Fitting a nanobody to the XisI protein

A site that combines oily side chains, exposed backbone and acidic groups poses a mixed chemical problem. A binder has to cover the nonpolar surface while offering new partners to the polar groups from which it displaces water. The XisI protein of cyanobacteria presented such a site, and the binder was a nanobody. All structures and effects described here came from computation, not from experiment.

The target sequence: MDKVDKYGEIIQKVIQEYAGDRYTRKDVDRELIFDTKNHHYQIVNVGWEGDRRVYGCVLHFDIKGEKIWLQYNGTEIDFAEELVKAGVAHQDIVISFHSPFMRQFTEYSIG

The starting nanobody: EVQLVESGGGLVQPGGSLTLSCAASGFTVSKNLMAWYRQAPGKKRELVAGINSDGIKAYMDSVKGRFTISRDNAKNSVYLQMNSLRAEDTAVYYCARVILSTKRNKQYYHWGQGTLVTVSS

A model of the two together, with the target as the first chain:
Amino acid sequence: MDKVDKYGEIIQKVIQEYAGDRYTRKDVDRELIFDTKNHHYQIVNVGWEGDRRVYGCVLHFDIKGEKIWLQYNGTEIDFAEELVKAGVAHQDIVISFHSPFMRQFTEYSIG
Amino acid sequence: EVQLVESGGGLVQPGGSLTLSCAASGFTVSKNLMAWYRQAPGKKRELVAGINSDGIKAYMDSVKGRFTISRDNAKNSVYLQMNSLRAEDTAVYYCARVILSTKRNKQYYHWGQGTLVTVSS
């Protein structure tokens, strides 16, 4: 199993453990969207709260150039560290929402 | 209560030098990522330099070799030594505490009020 396939399986497991919590909002679905060929992995909330449309990304990972890009983290969970706990090296993780200049100041990859 | 107070701005001729100071209270400078930003009239605020808790320094290319960021832990202060100043360095300079969160999809900032630097003949 190559590195990218291993990372894809890690991302899916991390997402499923988070989403496997039985908590769901009434009339709002938590959709898991896995593109295992091109390596795009998301959680999206979709539904209604009364008369209000609910549509939004909760979590988004990509694999690009053998690195995991955390594109969006709308949660209070440190998913970059969850990947490290699951065996991903710090230098294989890019925190996409830190500016490229600021990535120099962390243990994570510049990109 | 977190406060950042910049000082040391003023009028200087091209080729001149100036030292900016940032006195911090309510947190420890040496345990934080600190940065200088600047904003020229009608332009977006832009990063100039940063120094993290490990003492790693980084600079934008436009100021590399001319500006030096430093800190004095005893005075809980950050400095920007600006040499070989040019007209295009004219801006309000802001000191910032930068928090690089891995949660909630954000970088967070605490800003000072700024100090004006004018480079003019």

Residues were numbered sequentially along each chain, without an antibody numbering scheme. In the starting model, the binder's CDR1, CDR2 and framework covered a helical patch formed by target Phe101, Met102 and Phe105. CDR3 reached from there across target His98 to the strand and loop running from Tyr72 to Asp78. Each design was made from and compared with the best so far, called the template.

The first design combined I56L and L100R, and the modelled complex suggested much looser binding. Binder Leu56 rested against target Phe105, which isoleucine had only grazed. In CDR3, Arg100 kept leucine's contacts with target His98 and Met102 and added a hydrogen bond to the Met102 backbone, while binder Gln107 lost its packing against His98. A charge beside nonpolar surface may have been costly, but this design could not separate the two replacements.

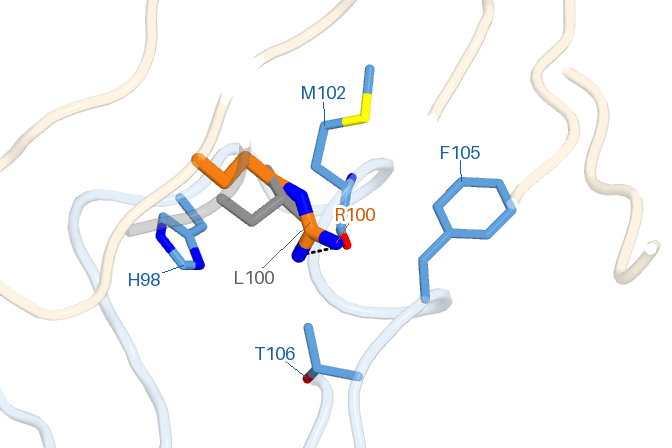
L100R beside target His98, Met102, Phe105 and Thr106, with the old side chain gray, the new one orange and target residues blue. Only one of the repeated predictions is pictured each time, with dashes for its possible hydrogen bonds; the text counts only contacts that most of the models share.

When the binder took on I56V and Y59L in CDR2, its predicted engagement was enhanced. The smaller Val56 settled against target Phe105, a plausible match of aliphatic and aromatic surfaces. Binder position 59 hardly reached target Phe101 with either side chain. Both replacements entered the template.

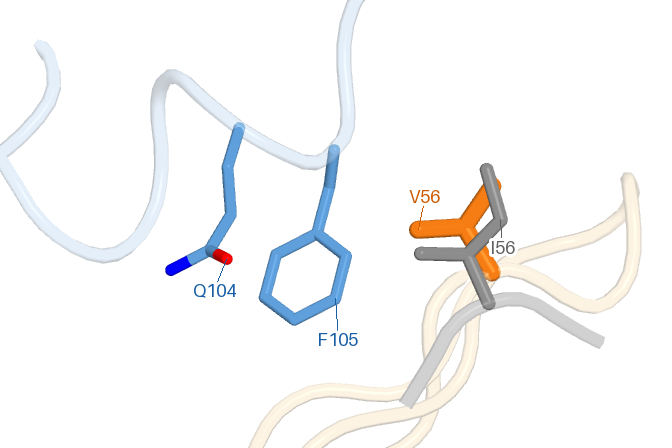
I56V beside target Gln104 and Phe105.

With L100Q and N105M in CDR3, the binder was expected to bind less tightly. Gln100 traded leucine's packing against target His98 and Met102 for a hydrogen bond to the Met102 backbone. Binder Met105 kept its packing and its main-chain pairing with target Asn73, but lacked the amide that had made a further bond to that backbone. Either loss could have mattered, and the pair was dropped.

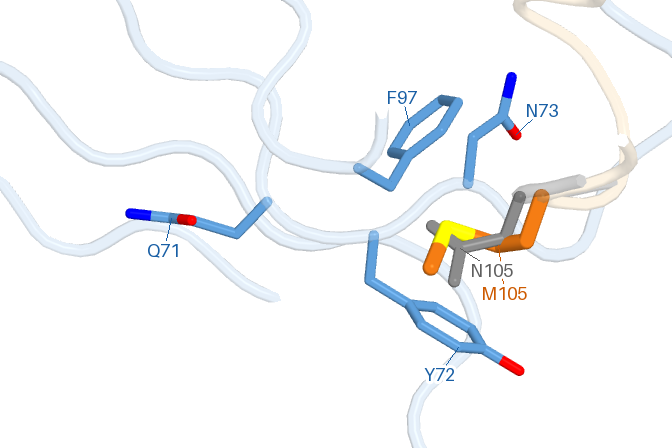
N105M among target Gln71, Tyr72, Asn73 and Phe97.

The D54K variant, modelled with the target, was seemingly no different as a binder. Asp54 in CDR2 had no steady partner, whereas lysine formed a salt bridge with target Glu107. Exposed ion pairs often gain little over their interactions with water, which may have applied here. Asp54 stayed.

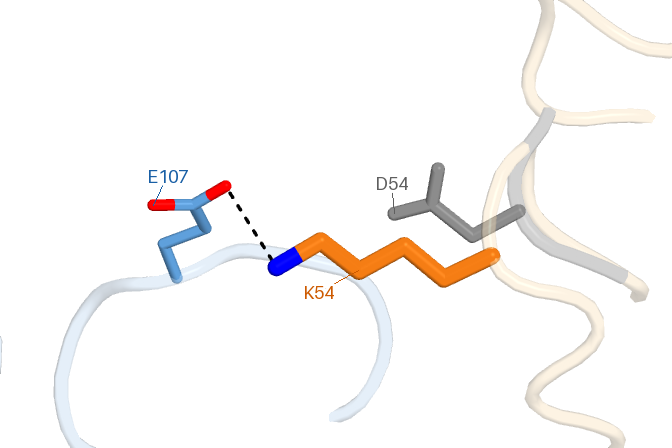
D54K beside target Glu107.

According to the structural model, Q107I increased binding. This CDR3 position lost a hydrogen bond to the backbone of target Ser99 but still lay against target His98. Perhaps the amide had not repaid the cost of shedding its water, although the contacts alone did not explain the gain. Ile107 joined the template.

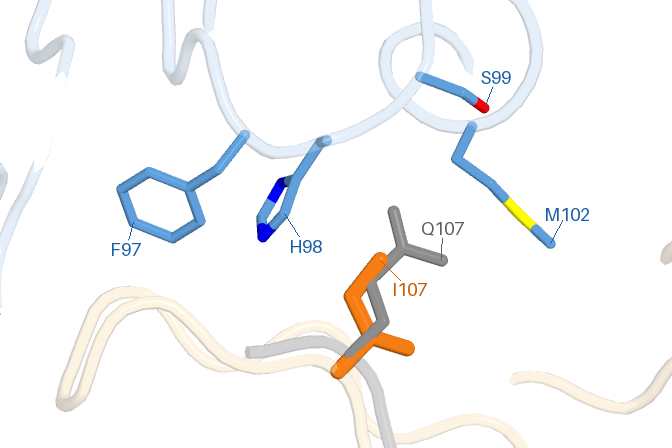
Q107I among target Phe97, His98, Ser99 and Met102.

For D54K on this new template, expected binding was on par with the template's. The lysine again reached target Glu107 where aspartate had made no lasting contact. Once more an added salt bridge brought no evident benefit, and it was not kept.

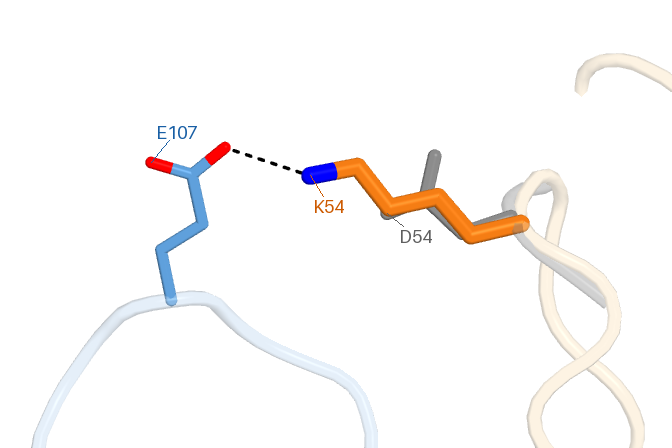
D54K on the Ile107 template, beside target Glu107.

The modelled complex suggested that I107T did not appreciably change binding. Threonine only brushed target His98, while binder Asn105 gained packing against target Asn73. Close contact from position 107 therefore seemed dispensable, and the earlier gain may have come from removing glutamine or from the beta-branching that isoleucine and threonine share. Ile107 remained.

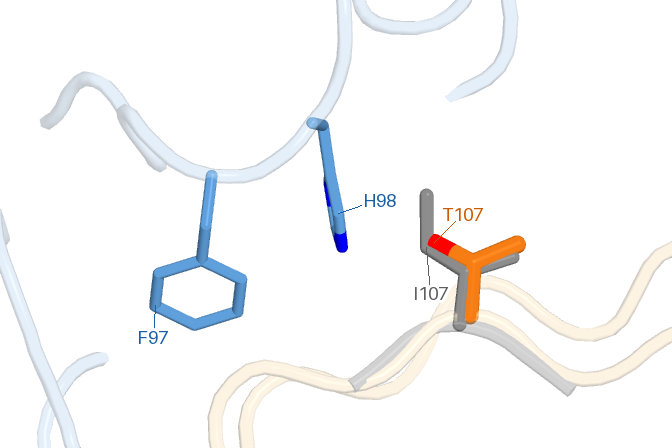
I107T beside target Phe97 and His98.

When the binder took on S101N and T102N in CDR3, its predicted engagement was impaired. The hydrogen bonds to target His98, Asn73 and Asp78 survived. However, Asn102 leaned on Asp78 and gave up threonine's contact with target Ile95, and binder Leu100 lost contact with target Thr106. Poorer nonpolar packing was a possible cause, though neither replacement was tested alone. Both were discarded.

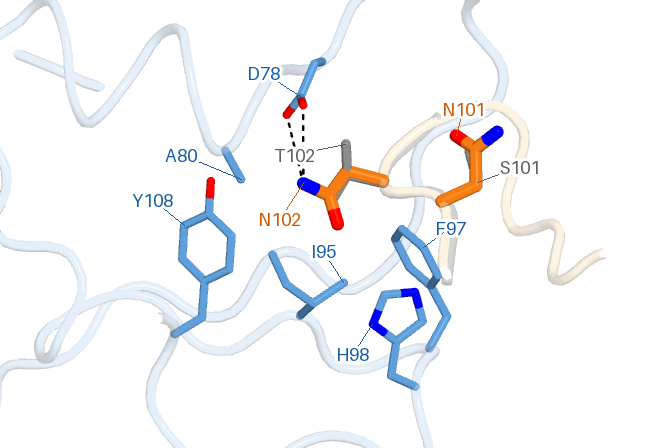
S101N and T102N with target Asp78, Ala80, Ile95, Phe97, His98 and Tyr108.

With K106G, the binder was expected to bind more tightly. Lys106 in CDR3 had scarcely met target Phe97, whereas the glycine backbone formed a hydrogen bond to target His98. Glycine can adopt conformations that other residues find strained, and it may have let the loop settle differently. Binder Asn105 gained packing against target Asn73, while binder Leu100, Lys103 and Ile107 gave up some packing. Gly106 was carried forward.

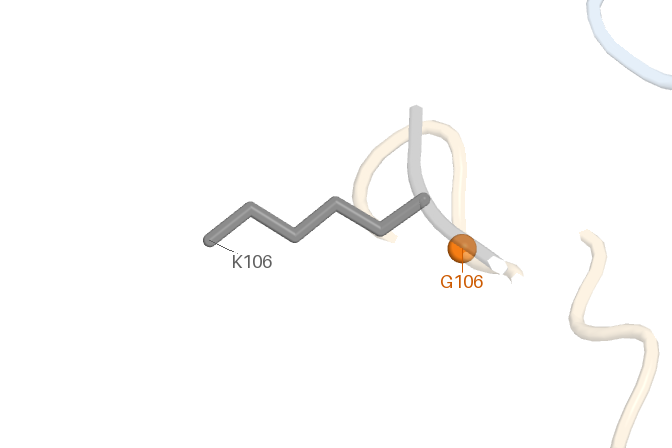
K106G, with no target residue near enough to be drawn.

The L59Y variant seemed, in the model, to bind about as well as the template. The restored tyrosine, like leucine, only skimmed target Phe101. This pointed to Val56 as the likelier source of the earlier CDR2 gain. The template kept Leu59.

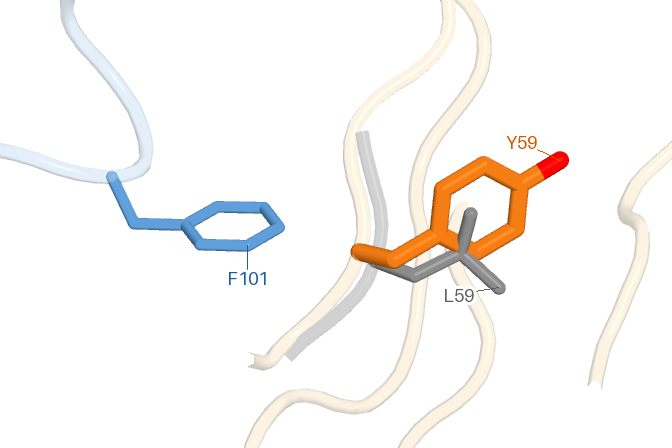
L59Y beside target Phe101.

According to the structural model, R104T greatly decreased binding. Arg104 in CDR3 had lain along target Gly74, Thr75 and Glu76, hydrogen bonding to the backbone there and forming a salt bridge with Glu76. Threonine retained only the main-chain pairing with target Asn73, and the bond from binder Gly106 to target His98 also vanished. A short, branched side chain apparently could not support this stretch of the interface, and Arg104 stayed.

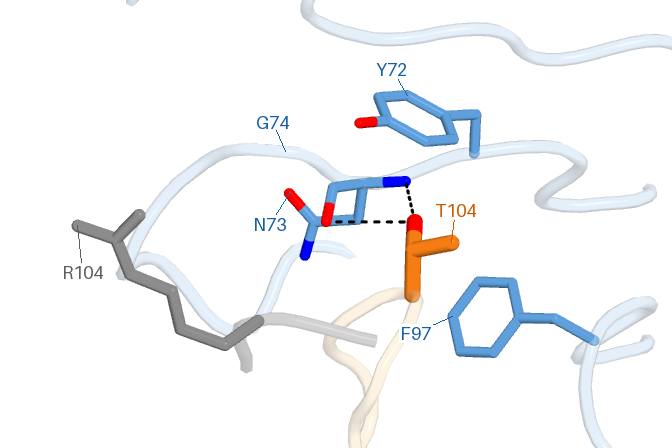
R104T, with the old binder laid onto the new pose, near target Tyr72, Asn73, Gly74 and Phe97.

For the G106M variant, expected binding was far weaker than the template's. Like the original lysine, methionine hardly touched target Phe97 and lacked the backbone bond to target His98. Binder Ile107 regained its contact with His98, evidently without making up the loss. This supported the idea that the loop benefited from having no side chain here, and glycine was retained.

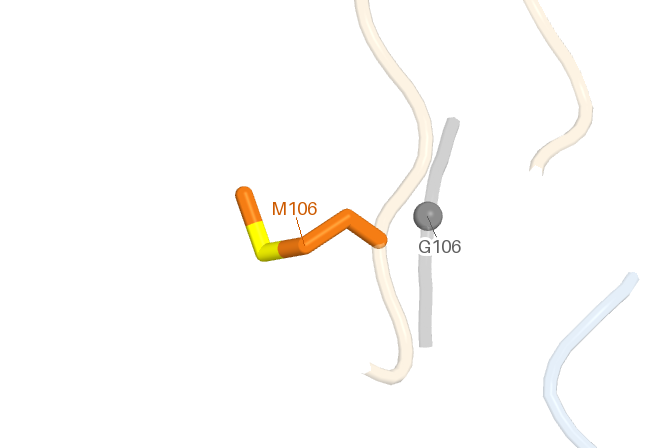
G106M, with no target residue within drawing distance.

The modelled complex suggested that N52M loosened binding. Asn52 in CDR2 had both rested on target Phe105 and hydrogen bonded to its backbone, while methionine offered only the packing. The missing amide, the longer side chain or both may have been responsible. Asn52 stayed.

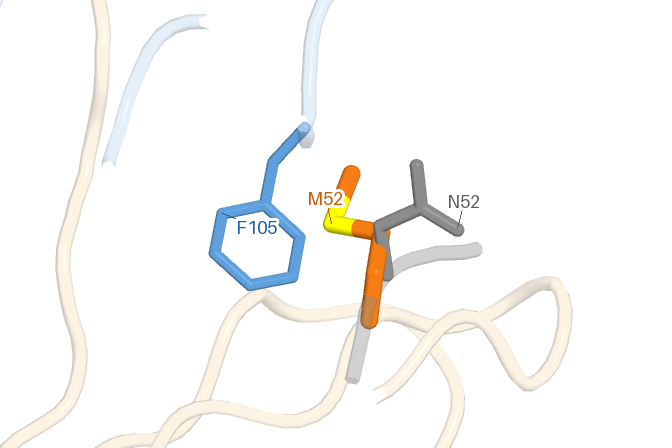
N52M beside target Phe105.

When the binder took on R104Y, its predicted engagement was preserved. Tyrosine lost the salt bridge to target Glu76 and the bond to target Gly74, yet still covered Gly74 through Glu76 and kept the main-chain pairing with target Asn73 and Thr75. Set beside the threonine result, this implied that coverage and backbone pairing mattered more than charge. The template kept arginine.

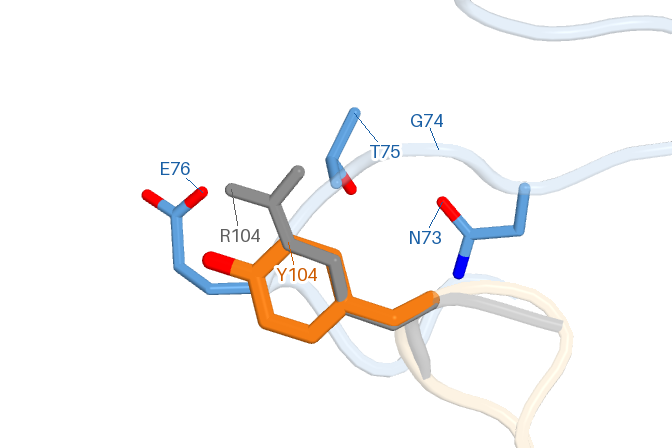
R104Y along target Asn73, Gly74, Thr75 and Glu76.

With T102L, the binder was expected to bind less tightly. Leucine maintained contact with target Ala80 and Ile95, but placed hydrocarbon against target Asp78 where threonine had supplied a hydrogen bond. Threonine probably suited this mixed surface because it carries both a hydroxyl and a methyl group, and it was retained.

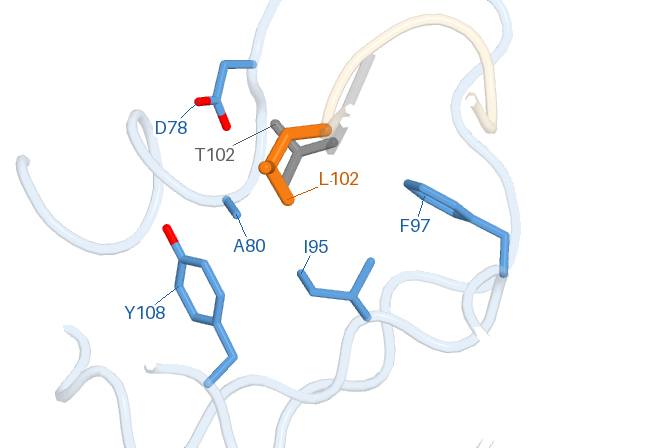
T102L among target Asp78, Ala80, Ile95, Phe97 and Tyr108.

The L33Q variant, modelled in the complex, was seemingly a weaker binder. Both side chains at this CDR1 position lay against target Phe105, so no lost contact explained the result. A polar amide may simply have been a poorer neighbour for the ring. Leu33 stayed.

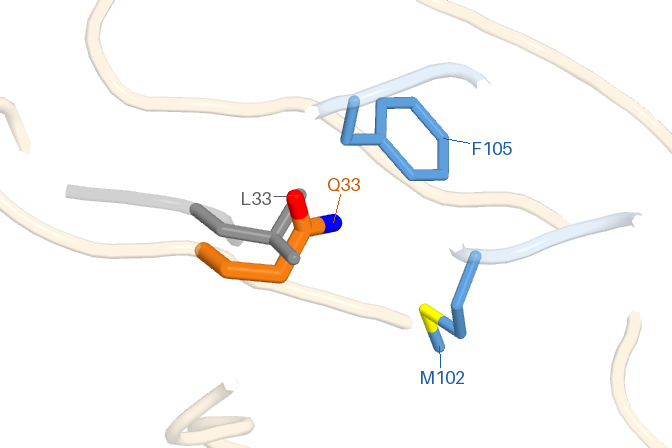
L33Q beside target Met102 and Phe105.

According to the structural model, L33H together with V56T sharply decreased binding. His33 made only glancing contact with target Phe105, and Thr56 remained marginal, as valine had become in this template. Binder Asn52 lost its bond to the Phe105 backbone, and binder Arg104 lost its hold on target Gly74. Added polarity around the ring may have unsettled the wider interface, but the blame could not be divided. Neither replacement was kept.

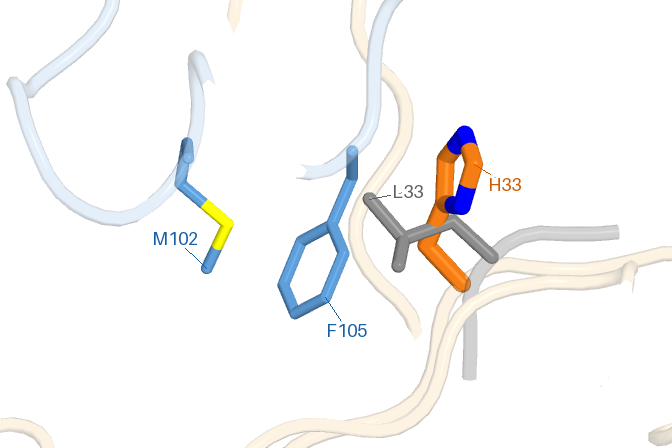
L33H beside target Met102 and Phe105.

For the V56L variant, expected binding was about equal to the template's. Leucine made fuller contact with target Phe105, while binder Asn52 lost its bond to that residue's backbone, so the changes may have offset each other. This tolerance suggested that L100R had been the main liability in the first design, though the templates differed. Val56 remained.

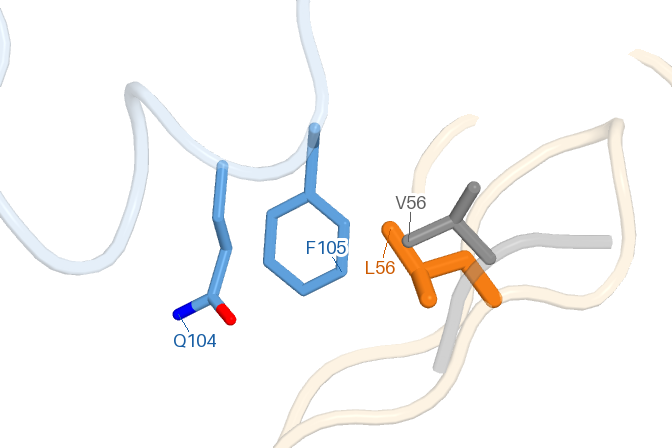
V56L beside target Gln104 and Phe105.

The modelled complex suggested that L59I left binding essentially unchanged. Isoleucine, like leucine and tyrosine, sat at the fringe of target Phe101, and binder Met60 lost its contact with that ring at no clear cost. The template stayed as it was.

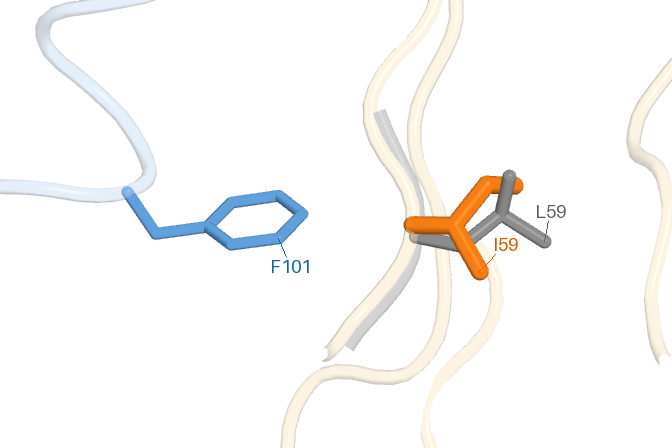
L59I beside target Phe101.

The best design overall carried I56V, Y59L, K106G and Q107I. It was predicted to bind far better than the starting nanobody, and its interface was modelled with confidence.

Its sequence: EVQLVESGGGLVQPGGSLTLSCAASGFTVSKNLMAWYRQAPGKKRELVAGINSDGVKALMDSVKGRFTISRDNAKNSVYLQMNSLRAEDTAVYYCARVILSTKRNGIYYHWGQGTLVTVSS

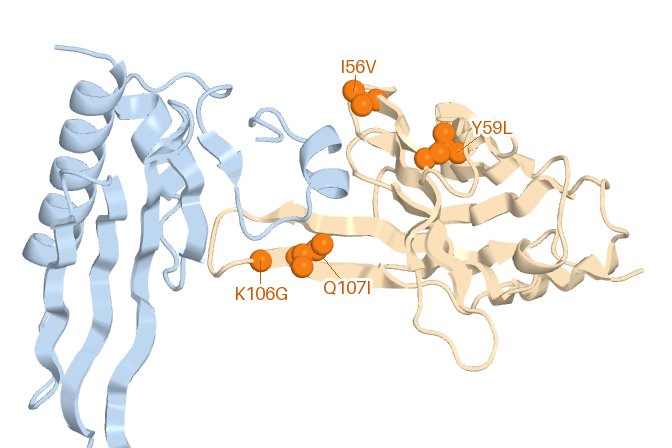
The whole final complex, with the target pale blue, the binder pale orange and the side chains that differ from the start as orange spheres.

On the target's helical patch of Phe101, Met102 and Phe105, the predictions favored a largely nonpolar cover. On the binder this meant leucine at 33, probably leucine at 100, and valine or leucine at 56, with Asn52 able to reach the target backbone. Binder Leu47, Ala58, Met60 and Val98 completed the cover but were never varied. Every design that put a polar or charged residue at 33 or 100 fared worse.

Along the target's strand and loops, the predictions favored a CDR3 able to make backbone hydrogen bonds. That called for a small hydroxyl-bearing threonine at binder position 102, a large side chain such as arginine or tyrosine at 104, and glycine at 106. Binder Ser101 and Asn105 also made such bonds, though each was changed only as part of a pair. Isoleucine or threonine served at 107, while the replacements tried alone at 54 and 59 made little difference. The models argued most strongly against a short residue at 104, a long one at 106 and added polarity on the helical patch, and they gave no reward for an extra salt bridge at the edge of the site.